The target was a helix-turn-helix protein from Symmachiella.

Target sequence: MAYVEAGDIQEILDSLKIRAAELARRTHVSRSYLSHLLSGRKSNPSKLWALQVLQLCREEHLEGIAERIQQRVEPAKSEN

Starting minibinder sequence: QLAAAKAKAEKEAEYKRRMHELIKDVLENGDVDDDDDDDEHVDAEAFFRSLAKKLGGRQYKELLRLIEKYLKKQQQQ

Predicted complex (target, then binder):
Amino acid sequence: MAYVEAGDIQEILDSLKIRAAELARRTHVSRSYLSHLLSGRKSNPSKLWALQVLQLCREEHLEGIAERIQQRVEPAKSEN
Amino acid sequence: QLAAAKAKAEKEAEYKRRMHELIKDVLENGDVDDDDDDDEHVDAEAFFRSLAKKLGGRQYKELLRLIEKYLKKQQQQ
């Protein structure tokens, strides 16, 4: 399962009422990067970008999405 | 209730600690995008600096040092 899926991205766009270009700008990627994730052409965004998206979700109080992303980027850490 | 507020604060502190660890792990291991297309761009410096600034504190200085080391590696390649 990818760190951030296209459905997560769409939820963010819908919740913040912004377009993909705005999200790409706020997460420091090209519009093509994000467009390809939304279309399914790209399916494995980096952990780096996922952390930026996670921080954005926390700032915007999208806690459900943020928790899902955080659990995906974290290694299996039940020992802690 | 006090117990719920304490638990929420502890979870927030844990999230910030984990974020700092994840950023450090990425900087040390170079876990960045595998871009196949020329028109896909990730501004890694902007990413790292923005995240480090938001987390702040003593860990910010440590992250800045790791970011500069990472960027120097990129220039040598």

All structures and binding outcomes described here were computed predictions, and none was measured experimentally.

The first mutant carried p.Leu22Gln in the binder's first helix, where leucine had rested against the target's Leu51, Val73 and Glu74. Predicted affinity was essentially unchanged, and the starting design remained the baseline. Glutamine still touched target Leu51 and hydrogen-bonded to target Lys47, so the polar gain may have offset the lost packing.

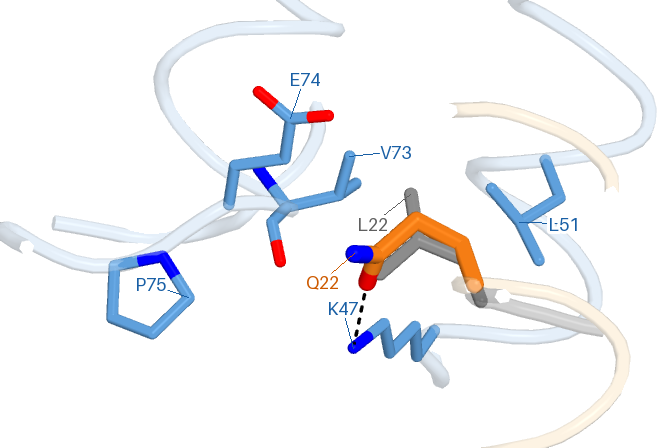
Binder p.Leu22Gln, with the old side chain in gray, the new one in orange, and target residues including Lys47, Leu51 and Val73 in blue. Throughout, dashed lines are the polar contacts of just the one model drawn; only those that persist from model to model count as bonds in the text.

The mutation p.Arg18Met replaced a first-helix arginine that formed a salt bridge with target Glu74. Computed binding went down sharply. The mutant could not be placed reliably on the target. Methionine is long but uncharged, and it probably offered nothing adequate in place of the bridge.

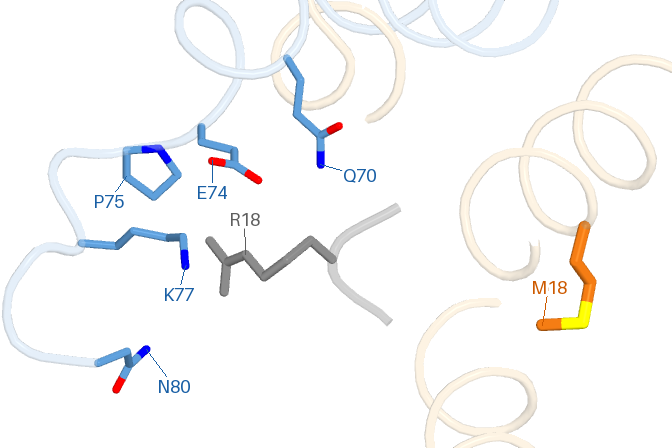
Binder p.Arg18Met overlaid on the baseline pose, near target Gln70, Glu74 and Lys77.

Next, p.Arg18Asn removed the same bridge, while p.Asp39Phe changed a binder loop residue whose backbone hydrogen-bonded to target Ser30. The pair was predicted to bind more weakly. With the binding geometry uncertain, either the shorter, neutral asparagine or the aromatic ring in an acidic loop could have been responsible.

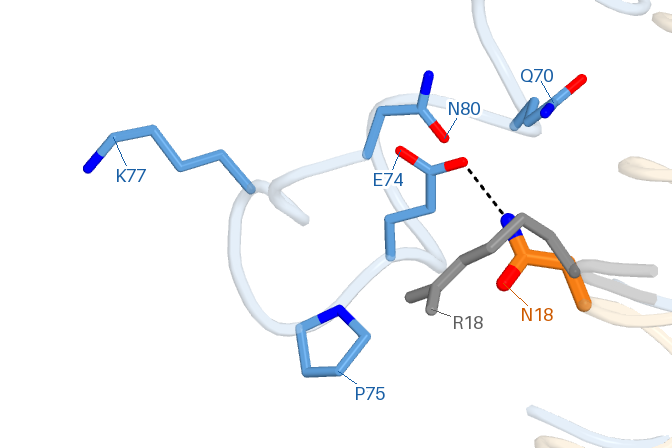
Binder p.Arg18Asn with target Gln70, Glu74 and Lys77.

On its own, p.Arg18Thr put a small, branched residue in place of the partner of target Glu74. Predicted affinity fell. No dependable arrangement emerged, but threonine plausibly lacked both the charge and the reach to hold this part of the target.

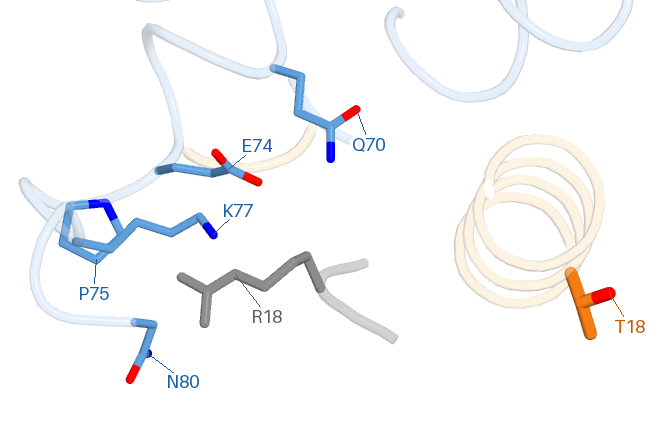
Binder p.Arg18Thr superimposed on the baseline pose, beside target Gln70, Glu74 and Pro75.

Another mutant combined p.Glu14Met, at a first-helix position without steady target contact, and p.Leu22Gln, at the leucine touching target Leu51, Val73 and Glu74. It was predicted to bind worse, and its placement was unclear. Because the glutamine alone had been tolerated, suspicion fell on the methionine or the combination, although the contacts gave no explanation.

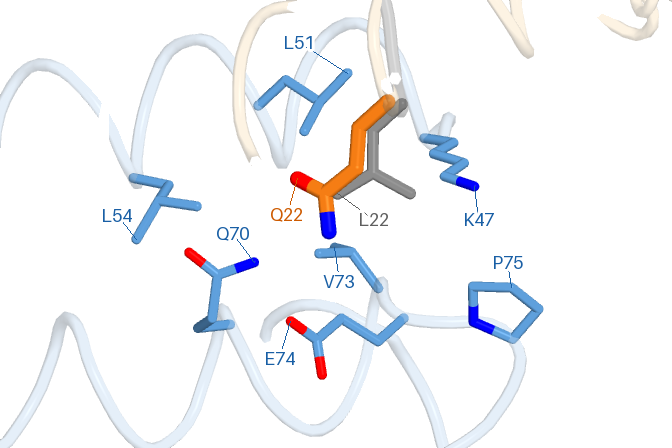
Binder p.Leu22Gln among target Lys47, Leu51, Leu54 and Val73.

In the binder's loop, p.Val42Phe enlarged a residue nestled against target Val29 and Tyr33. The modelled interface deteriorated, so the starting design was again retained. The new contacts could not be trusted, but a phenyl ring may have been too bulky for a space that suited valine.

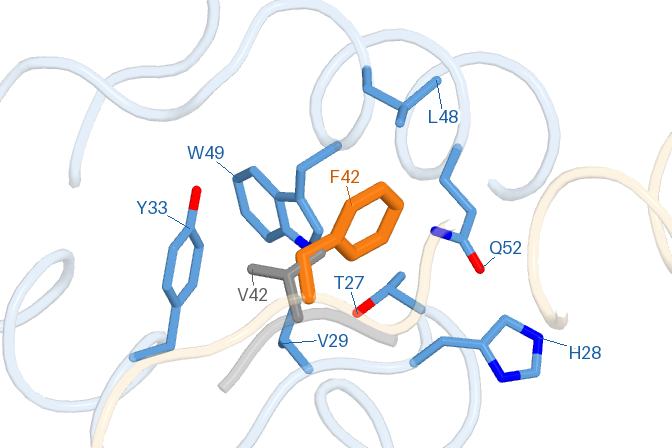
Binder p.Val42Phe with target Val29, Tyr33, Leu48 and Trp49.

The mutation p.Asp31Glu lengthened a loop residue that only grazed target Tyr3, Ser46, Lys47 and Leu48. Computed binding held steady, and the mutation was not kept. Glutamate brushed just Tyr3 and Lys47 of the target, and preserving the charge at so marginal a position presumably changed little.

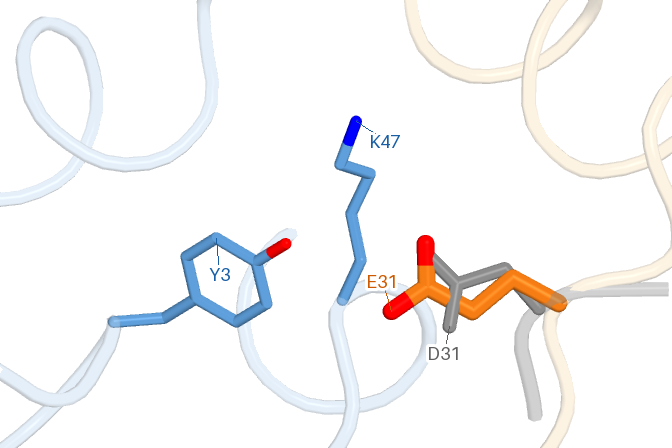
Binder p.Asp31Glu beside target Tyr3 and Lys47.

In the binder's second helix, p.Leu51Ile altered a residue lying against the target's own Leu51, Gln52 and Gln55. Predicted affinity rose, and this mutant became the baseline. Isoleucine itself retained only target Gln55, but binder Ile23 and Phe47 now reached target Leu51, and binder Val42 reached target Leu48. Binder Phe47 also left target Thr27 and Trp49. Branching closer to the backbone may have let neighboring side chains settle around the two target leucines.

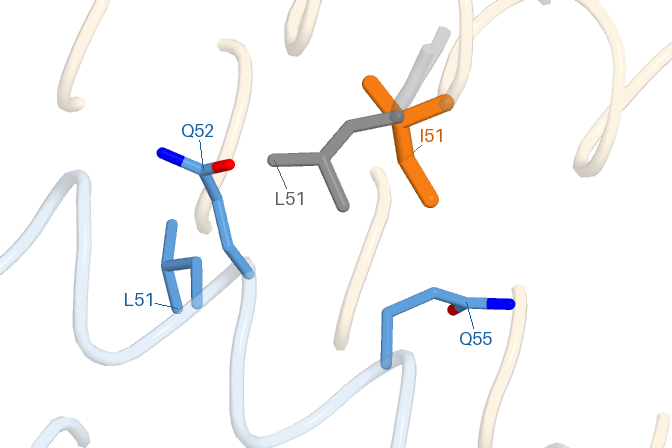
Binder p.Leu51Ile with target Leu51, Gln52 and Gln55.

Two second-helix mutations followed together, p.Ala44Trp and p.Phe47Tyr. The alanine had scarcely reached target Leu48, whereas the phenylalanine pressed against target His28, Leu48, Leu51 and Gln52. This mutant was predicted to bind far more weakly and was dropped. It had no reliable docking geometry. Crowding by tryptophan and burial of the tyrosine hydroxyl were both plausible causes, and they could not be separated.

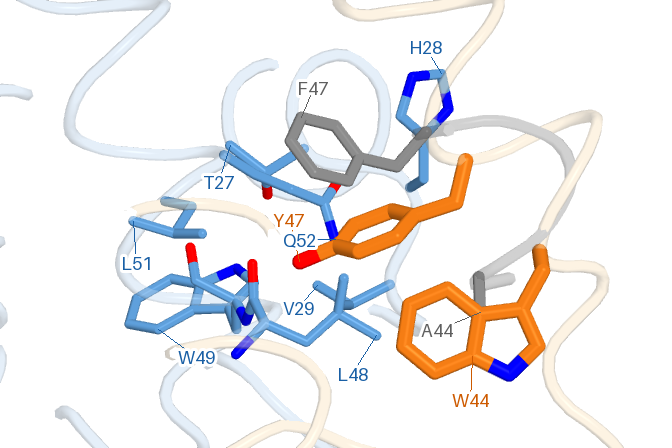
Binder p.Ala44Trp and p.Phe47Tyr overlaid on the baseline pose, near target His28, Leu48, Trp49 and Gln52.

With p.Phe48Val, the second helix gave up a ring that leaned on target Leu48. The modelled interface improved, and the mutation joined p.Leu51Ile in the baseline. Valine made no consistent target contact, and the packing recently gained by binder Ile23 and Val42 disappeared. However, binder Asp34 and Asp36 formed salt bridges with target Lys42. The benefit was therefore probably indirect, with reduced bulk allowing the acidic loop to approach that lysine.

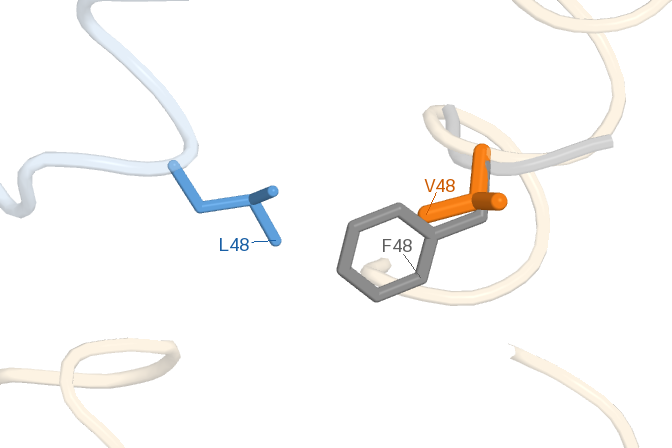
Binder p.Phe48Val beside target Leu48.

Back in the first helix, p.Met19Val shortened a side chain that lay across target Leu51 and Leu54. Predicted affinity fell steeply, so methionine stayed. The complex was too uncertain to inspect, but valine likely could not span the distance to these leucines, and it is also less favorable in a helix.

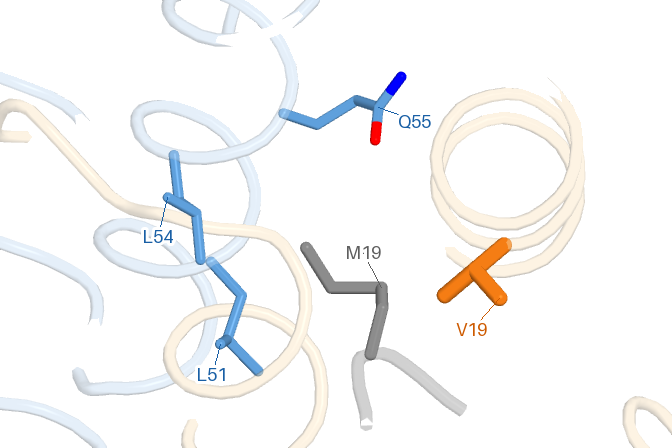
Binder p.Met19Val superimposed on the baseline pose, with target Leu51, Leu54 and Gln55.

The loop mutations p.His41Glu and p.Asp43Tyr changed residues whose backbones hydrogen-bonded to target Ser30 and His28, respectively. Computed binding went down, and neither was kept. The backbone bonds survived, tyrosine added packing against target His28, Val29 and Ser30, and binder Asp33 gained a hydrogen bond to target Tyr33. Yet binder Asp34 and Asp36 lost their bridges to target Lys42, which may have outweighed those gains.

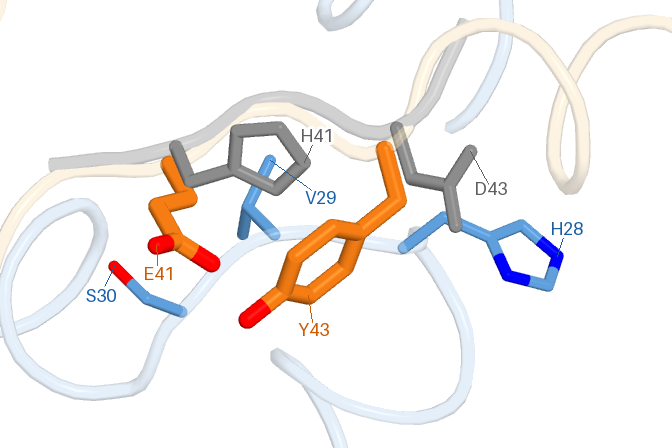
Binder p.His41Glu and p.Asp43Tyr along target His28, Val29 and Ser30.

The next mutant paired p.Asp35Gly, at a loop position with no stable target contact, and p.Phe47Ile, at the second-helix ring then touching target His28, Leu48 and Gln52. It was predicted to bind much more tightly, and both mutations entered the baseline. Isoleucine kept the ring's partners, glycine lightly touched target Tyr33, and binder Ile51 gained contact with target Leu51. A more compact hydrophobic residue may have seated the helix better, or glycine may have relaxed the loop, but neither mutation was tested alone.

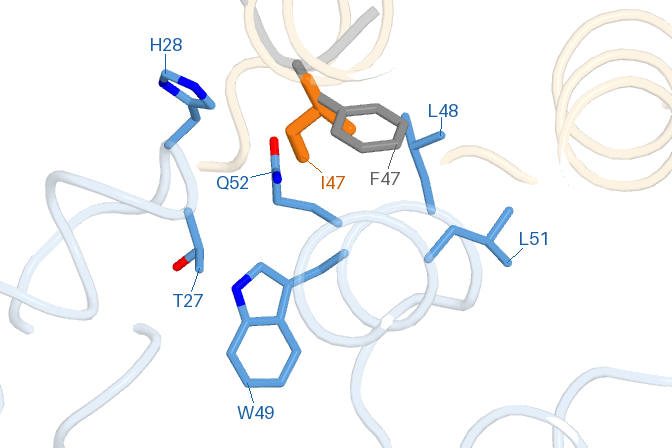
Binder p.Phe47Ile among target His28, Leu48, Leu51 and Gln52.

Then p.Arg18Phe removed the salt bridge to target Glu74, while p.Asp43Asn neutralized a loop residue that touched target His28 and bonded to its backbone. Predicted affinity stayed about level, leaving the baseline in place. Phenylalanine lay against target Gln70, Val73 and Glu74, and asparagine preserved the aspartate's contacts, although binder Ile51 lost target Gln55. Broad aromatic packing may have substituted for the bridge, though the accompanying mutation and newer baseline complicated comparison with earlier replacements of this arginine.

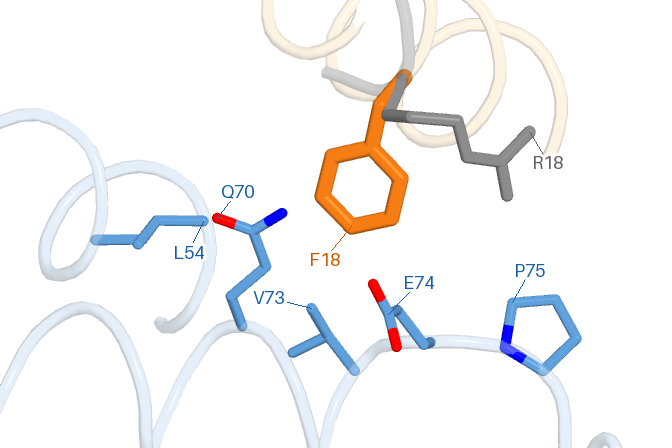
Binder p.Arg18Phe with target Gln70, Val73 and Glu74.

The mutation p.Tyr15Val arrived with p.Ser50Asn. The first-helix tyrosine had contacted target Leu54 and Arg58 and hydrogen-bonded to target Gln55, while the second-helix serine skimmed target His28 and Gln52. Computed binding hardly moved, and the pair was not adopted. Valine kept only target Arg58, asparagine remained peripheral, and binder Ile23 regained target Leu51 as some packing elsewhere was lost. The tyrosine's additional contacts thus seemed dispensable or compensated.

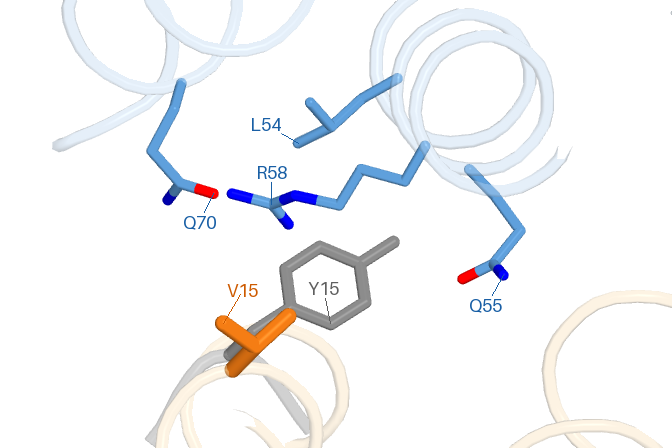
Binder p.Tyr15Val near target Leu54, Gln55 and Arg58.

Tested alone, p.His41Glu revisited the loop histidine whose backbone bonded to target Ser30. The mutant was predicted to bind far worse and was discarded. It had no trustworthy placement, and backbone contacts did not explain the side-chain preference. Extra negative charge may have disturbed an already acidic loop, which would also fit the decline of the earlier double mutant containing this glutamate.

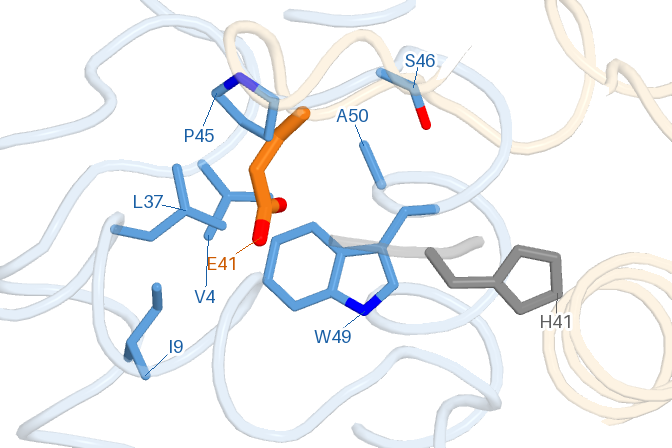
Binder p.His41Glu overlaid on the baseline pose, with target residues including Leu37, Pro45, Ser46 and Trp49.

The best design overall carried p.Asp35Gly, p.Phe47Ile, p.Phe48Val and p.Leu51Ile. It was predicted to bind far better than the starting design, with a confidently modelled interface.

Final sequence: QLAAAKAKAEKEAEYKRRMHELIKDVLENGDVDDGDDDDEHVDAEAIVRSIAKKLGGRQYKELLRLIEKYLKKQQQQ

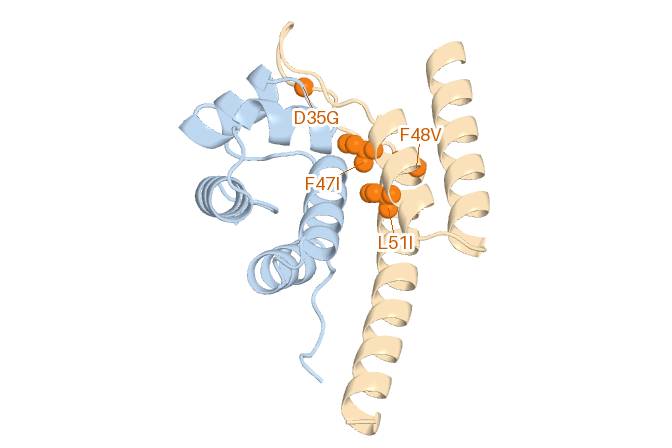
The whole final complex, with the target in pale blue, the binder in pale orange, and side chains differing from the start as orange spheres.

Taken together, the predictions favored a binder that covered the target's Leu48, Leu51 and Leu54 with hydrophobic side chains of suitable size. On the binder's first helix, that meant the long Met19, supported by Leu22 and Val26, although position 22 tolerated glutamine. On its second helix, it meant compact, branched residues: Val48 and Ile51, each favored individually, and Ile47, favored together with Gly35 in the loop. Binder position 18 appeared to need a hold near target Glu74, through arginine's charge or possibly phenylalanine's packing.

In the binder's loop, the predictions favored acidic residues facing target Arg41 and Lys42, histidine at 41, a small hydrophobic residue at 42, and backbone hydrogen bonds from positions 41 and 43 to target Ser30 and His28. They argued against giving the binder methionine or threonine at 18, valine at 19, glutamate at 41, phenylalanine at 42, or tryptophan at 44 together with tyrosine at 47.